Scientist: The target is large ribosomal subunit protein uL24 from a Planctomycetaceae bacterium, and the binder is a nanobody.

Target sequence: MAIRIKVGDMVKVLAGDDREEGRVTSINHATRMVVVEGMNKVKKSVRRSQKNPRGGKLDKEMPLPISRVQFLCPSCGKGTRLGARVNADKSKVRHCKKCKWEEEISPARSN

Starting design: QVQLVESGGGLVQAGGSLRLSCAASGFTSDYRLEAWYRQAPGKEREWVAAIFVGGSWDRYADSVKGRFTISRDNAKNTVYLQMNSLKPEDTAVYYCNVKDFATRSDDNQYWGQGTQVTVSA

Predicted complex (target, then binder):
């Protein structure tokens, strides 16, 4: 099952009232989980290391199921599910199911 | 009172550049999606580019990728559209649009008056 949301997309988390939009920072395709900036935060103990010399407890955005997020369409501004289409020239697009917005996700190949 | 004022349109030859500005006032938060749309005569208004004020995120229509750049000056609360390598098909009235996510109302979007861009062959 293809995940049509990509890292860097703005998504709407299906819960909460305010600040429910955020940017996808990671996707795990095997588990179908996404991490959304500013969402689903917990405090996590972090060991002292070269990357984290202080250690201690830090806020960490935990993964959410992809079913709990919708792509935020940059055209209509609504949370939406994405469709996909393969054009005659073999280019692939993803598209908003609520408006005419679309974006190429792989280019045409004639060979 | 929310106001959006576009400027920077004009006549330019193909291959030229213009920078559009949209000065925003009256918003109470920085949780907004700011966008440019355009409408050519006889055509429907189409989305061109968007930037999310609360983060480092922007998107472009495929027809303008690599040629147009959206950006913001946060101190001036102004969004820009830098348009390079202009083509005659870019001729349109360009509109600034803001969707304010700080409210839960469907009436959360605002439009500017538009600025004309004309690209001659």
């Amino acid at each position: 099952m293809a995940i049509r949301i990509k890292v860097g997309d703005m998504v709407k988390v299906l819960a909460g009232d305010d600040r429910e939009e955020g940017r996808v920072t990671s996707i795990n395709h095997a588990t179908r989980m996404v991490v959304v900036e500013g969402m689903n935060k917990v405090k996590k103990s972090v060991r002292r290391s070269q990357k984290n010399p202080r250690g201690g407890k830090l806020d960490k955005e935990m993964p959410l199921p992809i079913s709990r997020v919708q792509f935020l369409c940059p055209s209509c501004g609504k949370g939406t599910r994405l469709g996909a289409r393969v054009n005659a020239d073999k280019s692939k697009v993803r598209h908003c199911k609520k408006c005419k917005w679309e974006e190429e996700i792989s280019p045409a190949r004639s060979n | 009172q929310v106001q959006l004022v576009e400027s920077g349109g004009g006549l330019v030859q193909a291959g030229g550049s213009l920078r559009l500005s949209c000065a925003a006032s009256g918003f109470t938060s920085d949780y907004r999606l700011e966008a440019w749309y355009r409408q050519a005569p006889g055509k429907e208004r189409e989305w061109v580019a968007a930037i999310f004020v609360g983060g480092s995120w922007d998107r472009y229509a495929d027809s303008v990728k690599g040629r147009f750049t959206i950006s913001r000056d946060n101190a001036k609360n102004t969004v820009y559209l830098q348009m390079n390598s202009l083509k005659p098909e870019d001729t349109a009235v360009y509109y600034c649009n803001v969707k304010d996510f700080a409210t839960r109302s469907d009436d959360n979007q605002y439009w500017g008056q538009g600025t004309q861009v004309t690209v001659s062959a």

How does the nanobody sit?

Colleague: Every structure here is computed, and every verdict on binding is a prediction from the modelled interface, not a measurement. Numbering runs sequentially along each chain, without an antibody scheme.

The binder's Leu33, Trp47, Trp57 and Arg59 surround Pro74 in a target loop, while its Tyr37 and Lys99 hydrogen-bond to that loop's backbone at Ser75. On the target's strands, Met10 meets the binder's Phe52 and Trp57, and Glu21 meets its Tyr31 and Phe101.

Scientist: What does W57Y+R59N do in CDR2?

Colleague: It makes a far poorer predicted binder than the start. Trp57 lies against target Met10, Arg23 and Pro74 and hydrogen-bonds to the Gly8 backbone, while Arg59 forms salt bridges with target Asp9 and Glu103. The smaller ring and lost charge may both hurt, but the variant cannot be placed reliably.

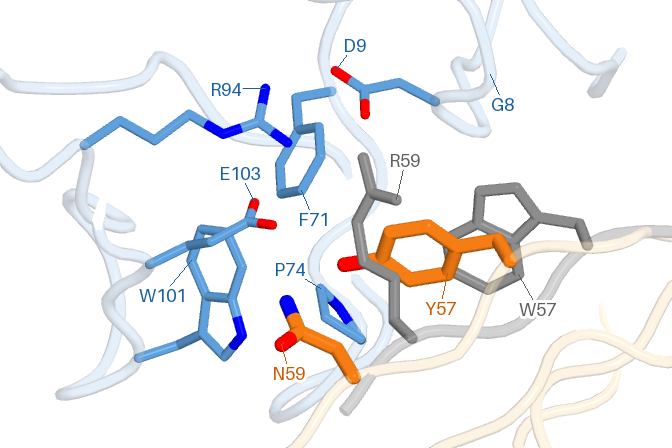
W57Y+R59N near target Gly8, Asp9, Pro74 and Glu103, with old side chains gray, new ones orange and target residues blue. These views use one predicted model apiece and draw its polar contacts as dashes; some don't hold up in repeat predictions, and the text doesn't count them.

Scientist: And G55V+F101H, in CDR2 and CDR3?

Colleague: This is a far better predicted binder, and both substitutions carry forward. Val55 reaches target Met10, where glycine has no lasting contact. His101 keeps phenylalanine's packing against target Glu21 and Leu72, and its polar ring adds hydrogen bonds to Glu21 and the Gly77 backbone. Either could explain the gain, which comes although binder Arg59 loses its bridge to target Glu103.

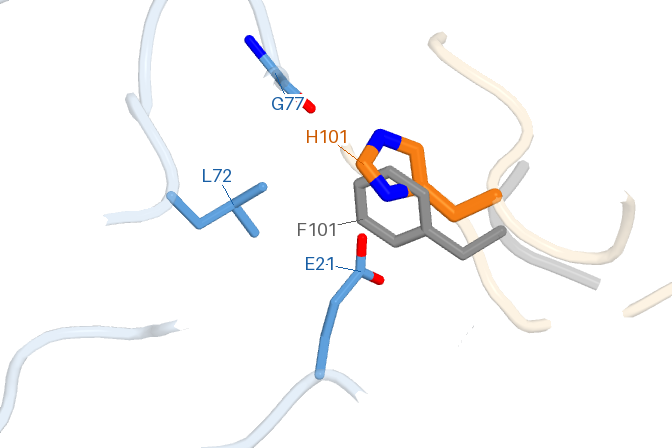
F101H with target Glu21, Leu72 and Gly77.

Scientist: What about K99A+T103I, both in CDR3?

Colleague: Against the best design so far, it is a far poorer predicted binder, with no dependable placement. Lys99 bonds to the target's Ser75 backbone and lies along Cys76 and Gly77, whereas Thr103 only grazes target Arg19. Cutting the lysine back to alanine seems the likelier cause.

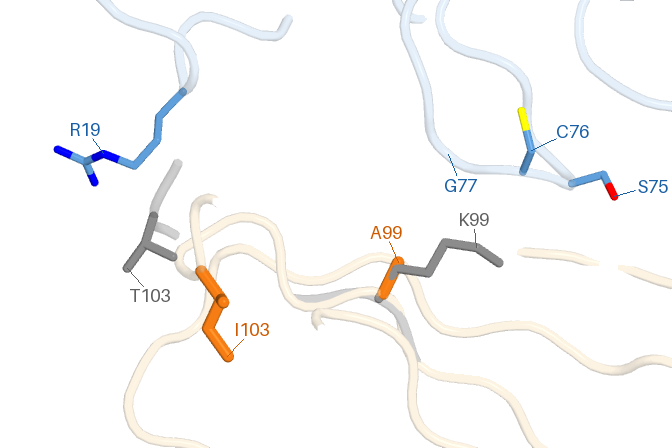
K99A+T103I laid onto the earlier pose, with target Arg19, Ser75, Cys76 and Gly77.

Scientist: How does R59K+R104E fare?

Colleague: It is a poorer predicted binder. Arg59 engages the target's Gly8 backbone and Asp9; lysine instead pairs with target Glu103 and sits near the like-charged Arg94. In CDR3, Glu104 loses arginine's contact with target Asp18, and binder Tyr37 loses its bond to target Ser75. The blame cannot be divided.

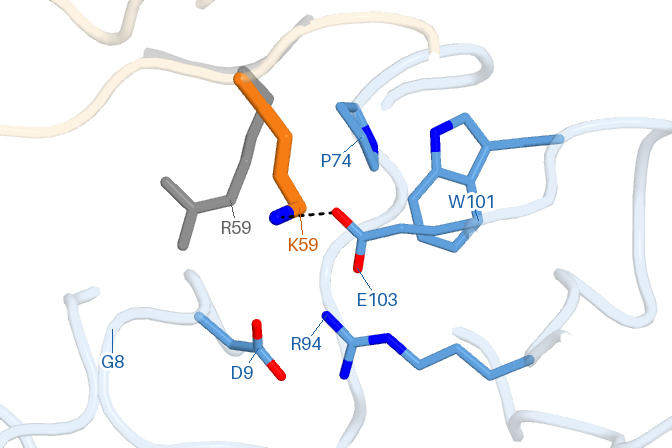
R59K with target Gly8, Asp9, Arg94 and Glu103.

Scientist: And F52V+R59K?

Colleague: That also gives a poorer predicted binder. In CDR2, Val52 still touches target Met10 but lacks the ring's reach to Leu72. Lys59 again trades target Asp9 for Glu103, and binder Tyr31 lets go of target Glu21.

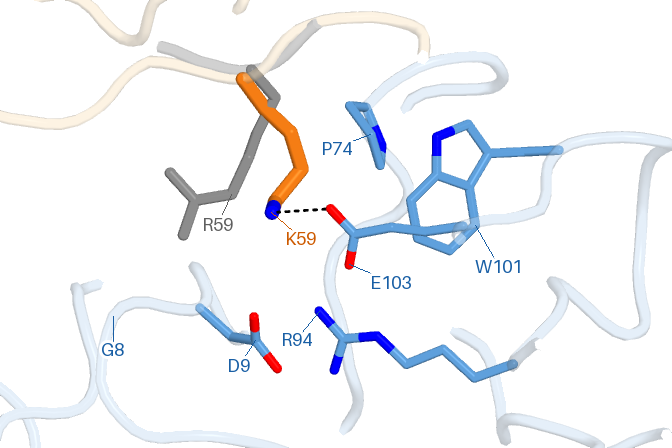
R59K with target Asp9, Pro74, Trp101 and Glu103.

Scientist: What happens with F52N+K99E?

Colleague: The result is a far poorer predicted binder whose position is uncertain. Asparagine removes the ring covering target Met10 and Leu72, and glutamate cannot donate lysine's hydrogen bond to the target's Ser75 backbone. Either loss could matter.

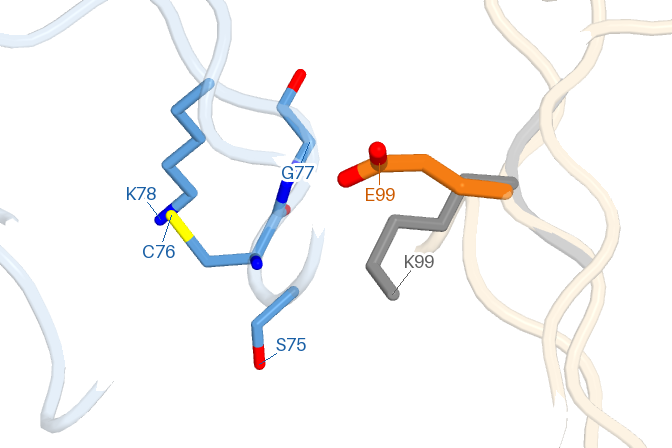
K99E laid onto the earlier pose, with target Ser75, Cys76, Gly77 and Lys78.

Scientist: How about V55I+R59K?

Colleague: Predicted binding is about the same, so neither is kept. Ile55 rests on target Met10 as valine does. Lys59 switches to target Glu103, and binder Tyr31, Tyr37 and His101 lose hydrogen bonding. The contacts don't explain the even result, but it shows that a design can tolerate Lys59.

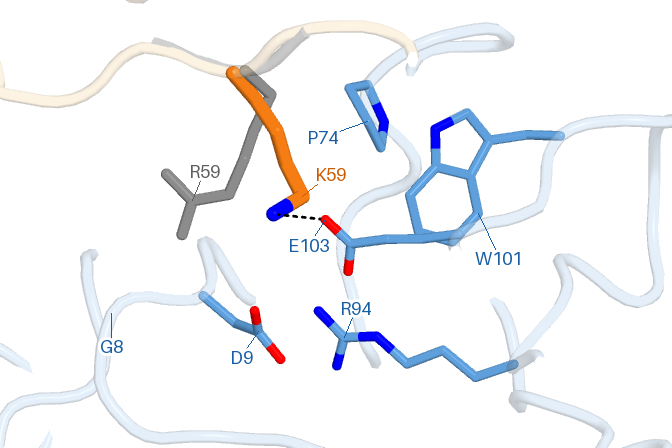
R59K with target Asp9, Arg94, Trp101 and Glu103.

Scientist: What does S56P do in CDR2?

Colleague: It gives a comparable predicted binder and is not kept. Serine and proline both merely brush target Arg23. Binder Val55 gains contact with that arginine, without evident benefit.

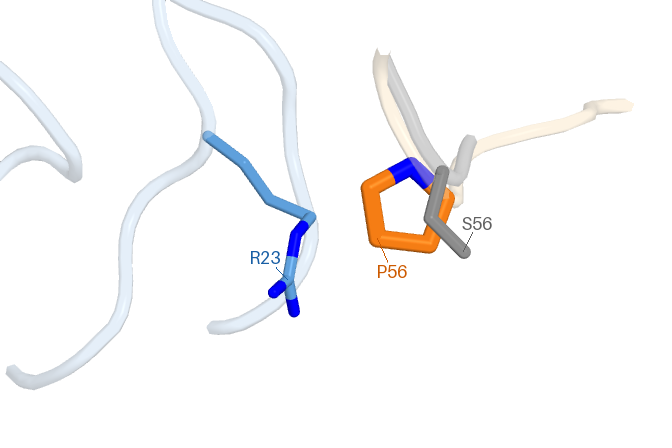
S56P beside target Arg23.

Scientist: And F52Y?

Colleague: It is a better predicted binder and becomes the best design so far. Tyrosine preserves the ring's contacts with target Met10 and Leu72, and also packs against and hydrogen-bonds to Glu21. A ring tipped with a hydroxyl seems to suit this nonpolar patch with an acidic edge. Elsewhere, binder Val55 gains target Arg23, while binder Tyr31 and Tyr37 lose their bonds to target Glu21 and Ser75.

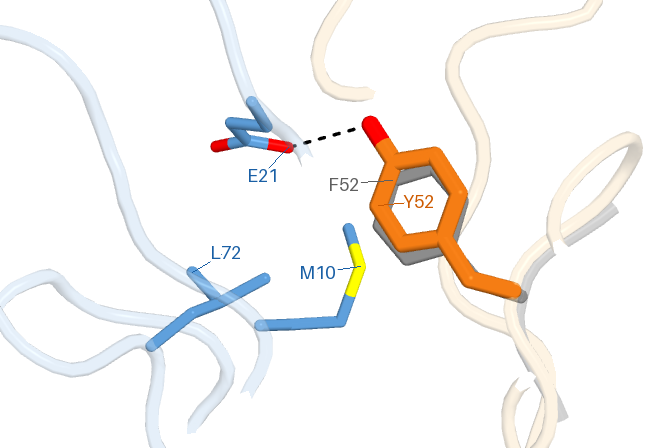
F52Y with target Met10, Glu21 and Leu72.

Scientist: What comes of L33P+S56V?

Colleague: A far poorer predicted binder, with no trustworthy pose. Leu33, in CDR1, rests against target Pro74, while Ser56 hardly meets target Arg23. Proline shortens the side chain and constrains the backbone, so position 33 is the likelier cause.

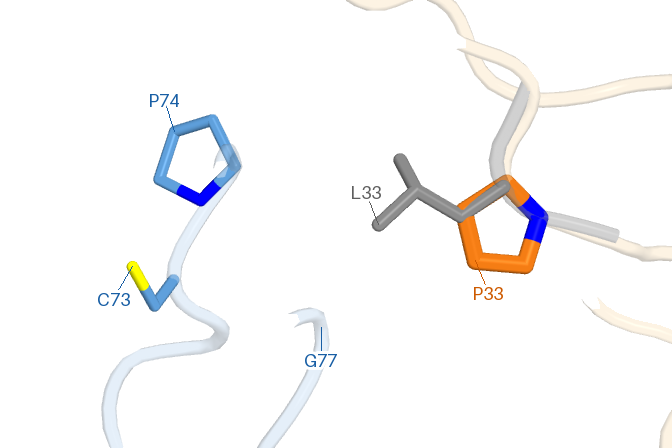
L33P laid onto the earlier pose, with target Cys73, Pro74 and Gly77.

Scientist: And L33S+V55K?

Colleague: This too is a far poorer predicted binder that cannot be placed with confidence. Serine offers target Pro74 much less nonpolar surface than leucine. Val55 lies on target Met10 and Arg23, so lysine there might meet charge repulsion.

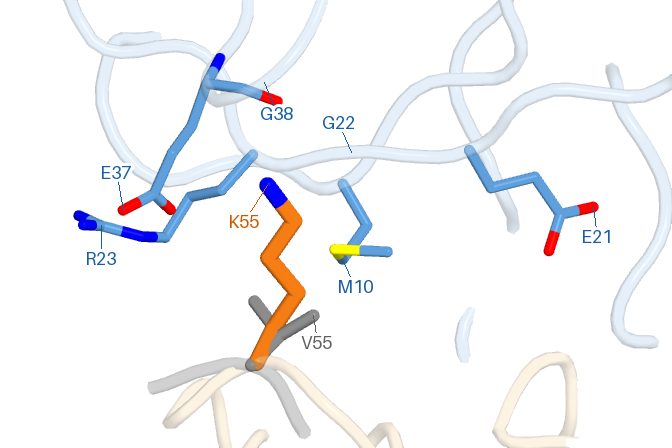
V55K laid onto the earlier pose, with target Met10, Glu21, Arg23 and Glu37.

Scientist: How does L33M+Y52N compare?

Colleague: It is a far poorer predicted binder than the best design so far. Met33 keeps target Pro74 and adds Leu72. Asn52 still hydrogen-bonds to target Glu21 but loses all the ring's packing, and binder Val55 and His101 lose some packing too. This suggests that the hydrogen bond cannot replace the ring, though methionine may share the blame.

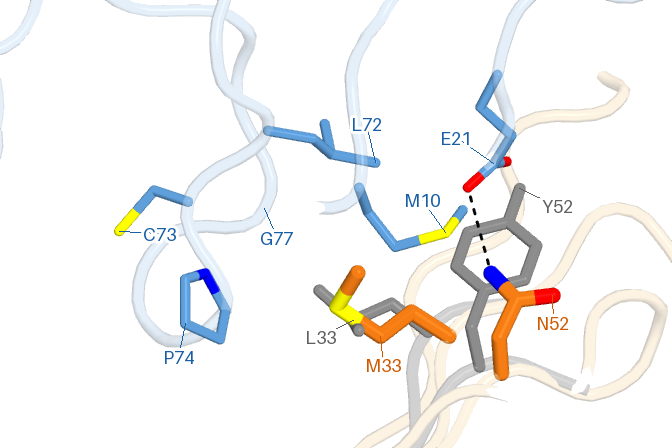
L33M+Y52N with target Met10, Glu21, Leu72 and Pro74.

Scientist: What about S56D?

Colleague: Predicted binding is essentially unchanged, and serine stays. Aspartate could in principle pair with target Arg23, but like serine it only skims it.

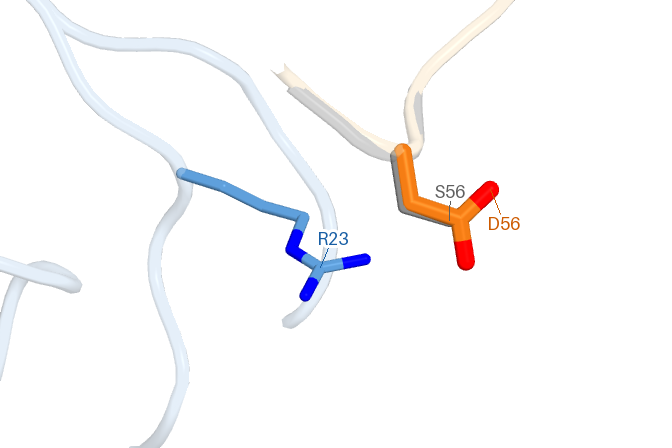
S56D beside target Arg23.

Scientist: And Y52I+R59K?

Colleague: That design is a poorer predicted binder. Ile52 holds target Met10 but gives up Glu21 and Leu72, while Lys59 leaves target Gly8, Asp9 and Pro74 for Trp101 and Glu103. Binder Tyr31 regains its bond to target Glu21, but binder Lys99 and His101 lose contacts with target Gly77. Since Lys59 is tolerated alongside Ile55, the missing ring is the stronger suspect.

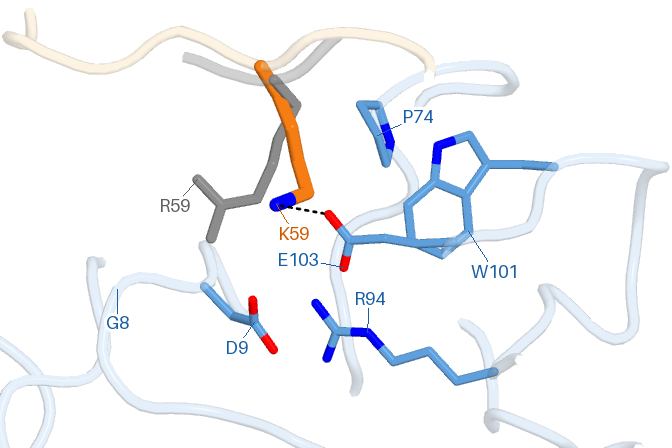
R59K with target Gly8, Asp9, Pro74, Trp101 and Glu103.

Scientist: What does Y31F+Y52K give?

Colleague: A far poorer predicted binder, without a reliable pose. Tyr31, in CDR1, now only grazes target Arg19, whereas Tyr52 covers target Met10, Glu21 and Leu72. Lysine might complement the glutamate, but probably replaces the ring's broad surface badly.

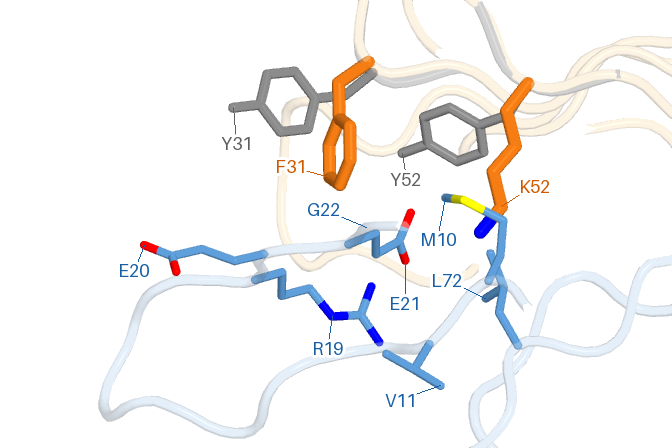
Y31F+Y52K laid onto the earlier pose, with target Met10, Arg19, Glu21 and Leu72.

Scientist: How about V55D+K99S?

Colleague: It is a far poorer predicted binder, and its placement is unresolved. Aspartate puts a charge where valine meets target Met10 and Arg23, and serine is probably too short for lysine's bond to target Ser75. Their effects cannot be separated.

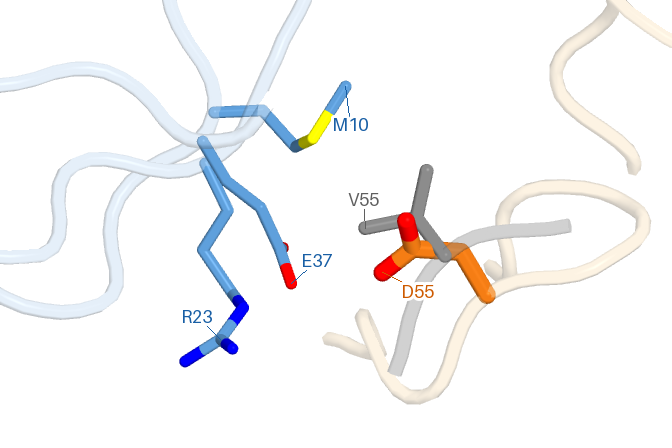
V55D laid onto the earlier pose, with target Met10, Arg23 and Glu37.

Scientist: And T103V?

Colleague: It makes a similar predicted binder, so threonine remains. Neither side chain keeps contact with the target, which fits the lack of change.

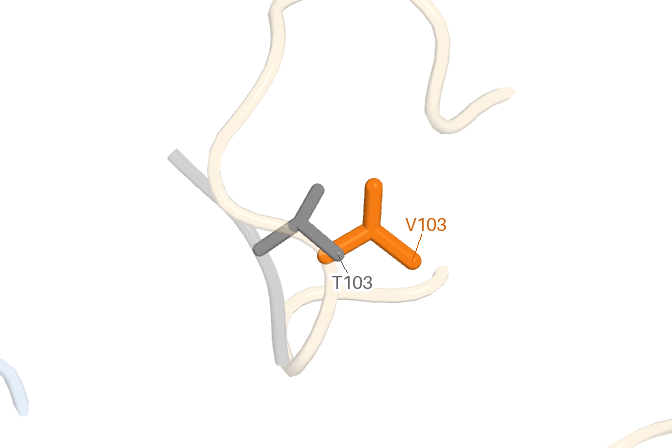
T103V, with no target residue near enough to draw.

Scientist: What about Y31R+S56D?

Colleague: This is a better predicted binder, and both substitutions are kept. Where tyrosine just brushes target Arg19, Arg31 hydrogen-bonds to its backbone and forms a salt bridge with target Glu21. Asp56 still only skims target Arg23 and changes little alone, so arginine probably supplies the gain. It comes despite binder His101 losing its bond to target Glu21 and its packing against Gly77.

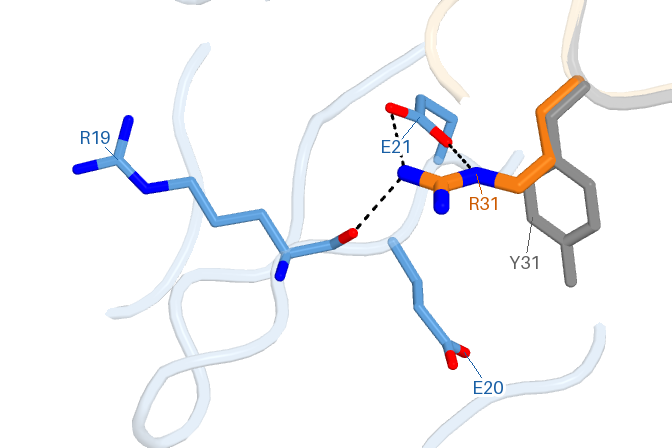
Y31R with target Arg19, Glu20 and Glu21.

Scientist: Which design is best overall?

Colleague: The one carrying Y31R+F52Y+G55V+S56D+F101H. It is a far better predicted binder than the start, with a confidently modelled interface.

Final design: QVQLVESGGGLVQAGGSLRLSCAASGFTSDRRLEAWYRQAPGKEREWVAAIYVGVDWDRYADSVKGRFTISRDNAKNTVYLQMNSLKPEDTAVYYCNVKDHATRSDDNQYWGQGTQVTVSA

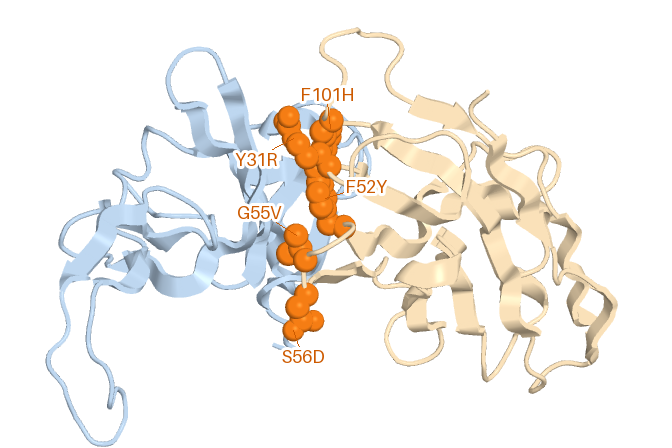
The final complex, with the target pale blue, the binder pale orange and side chains that differ from the start as orange spheres.

Scientist: So what does this target want from a binder?

Colleague: Over the target's Met10, Leu72 and Glu21, the predictions favor nonpolar packing combined with partners for the acid. On the binder, that means an aromatic ring at 52, preferably tyrosine, and arginine at 31. Valine at 55 and histidine at 101 are favored as a pair.

Around the target's Pro74 loop, they favor keeping binder Leu33, Trp57 and Arg59 for packing and Lys99 for its backbone hydrogen bond, though that evidence comes from paired substitutions. The binder's framework Tyr37 and Trp47 also hold this loop, and its Glu44 and Lys65 pair with target Lys100 and Glu103, but no design varies them.

Binder positions 56 and 103 look tolerant. The predictions disfavor designs that lose the ring at 52, put a charge at 55, or replace Leu33 or Lys99.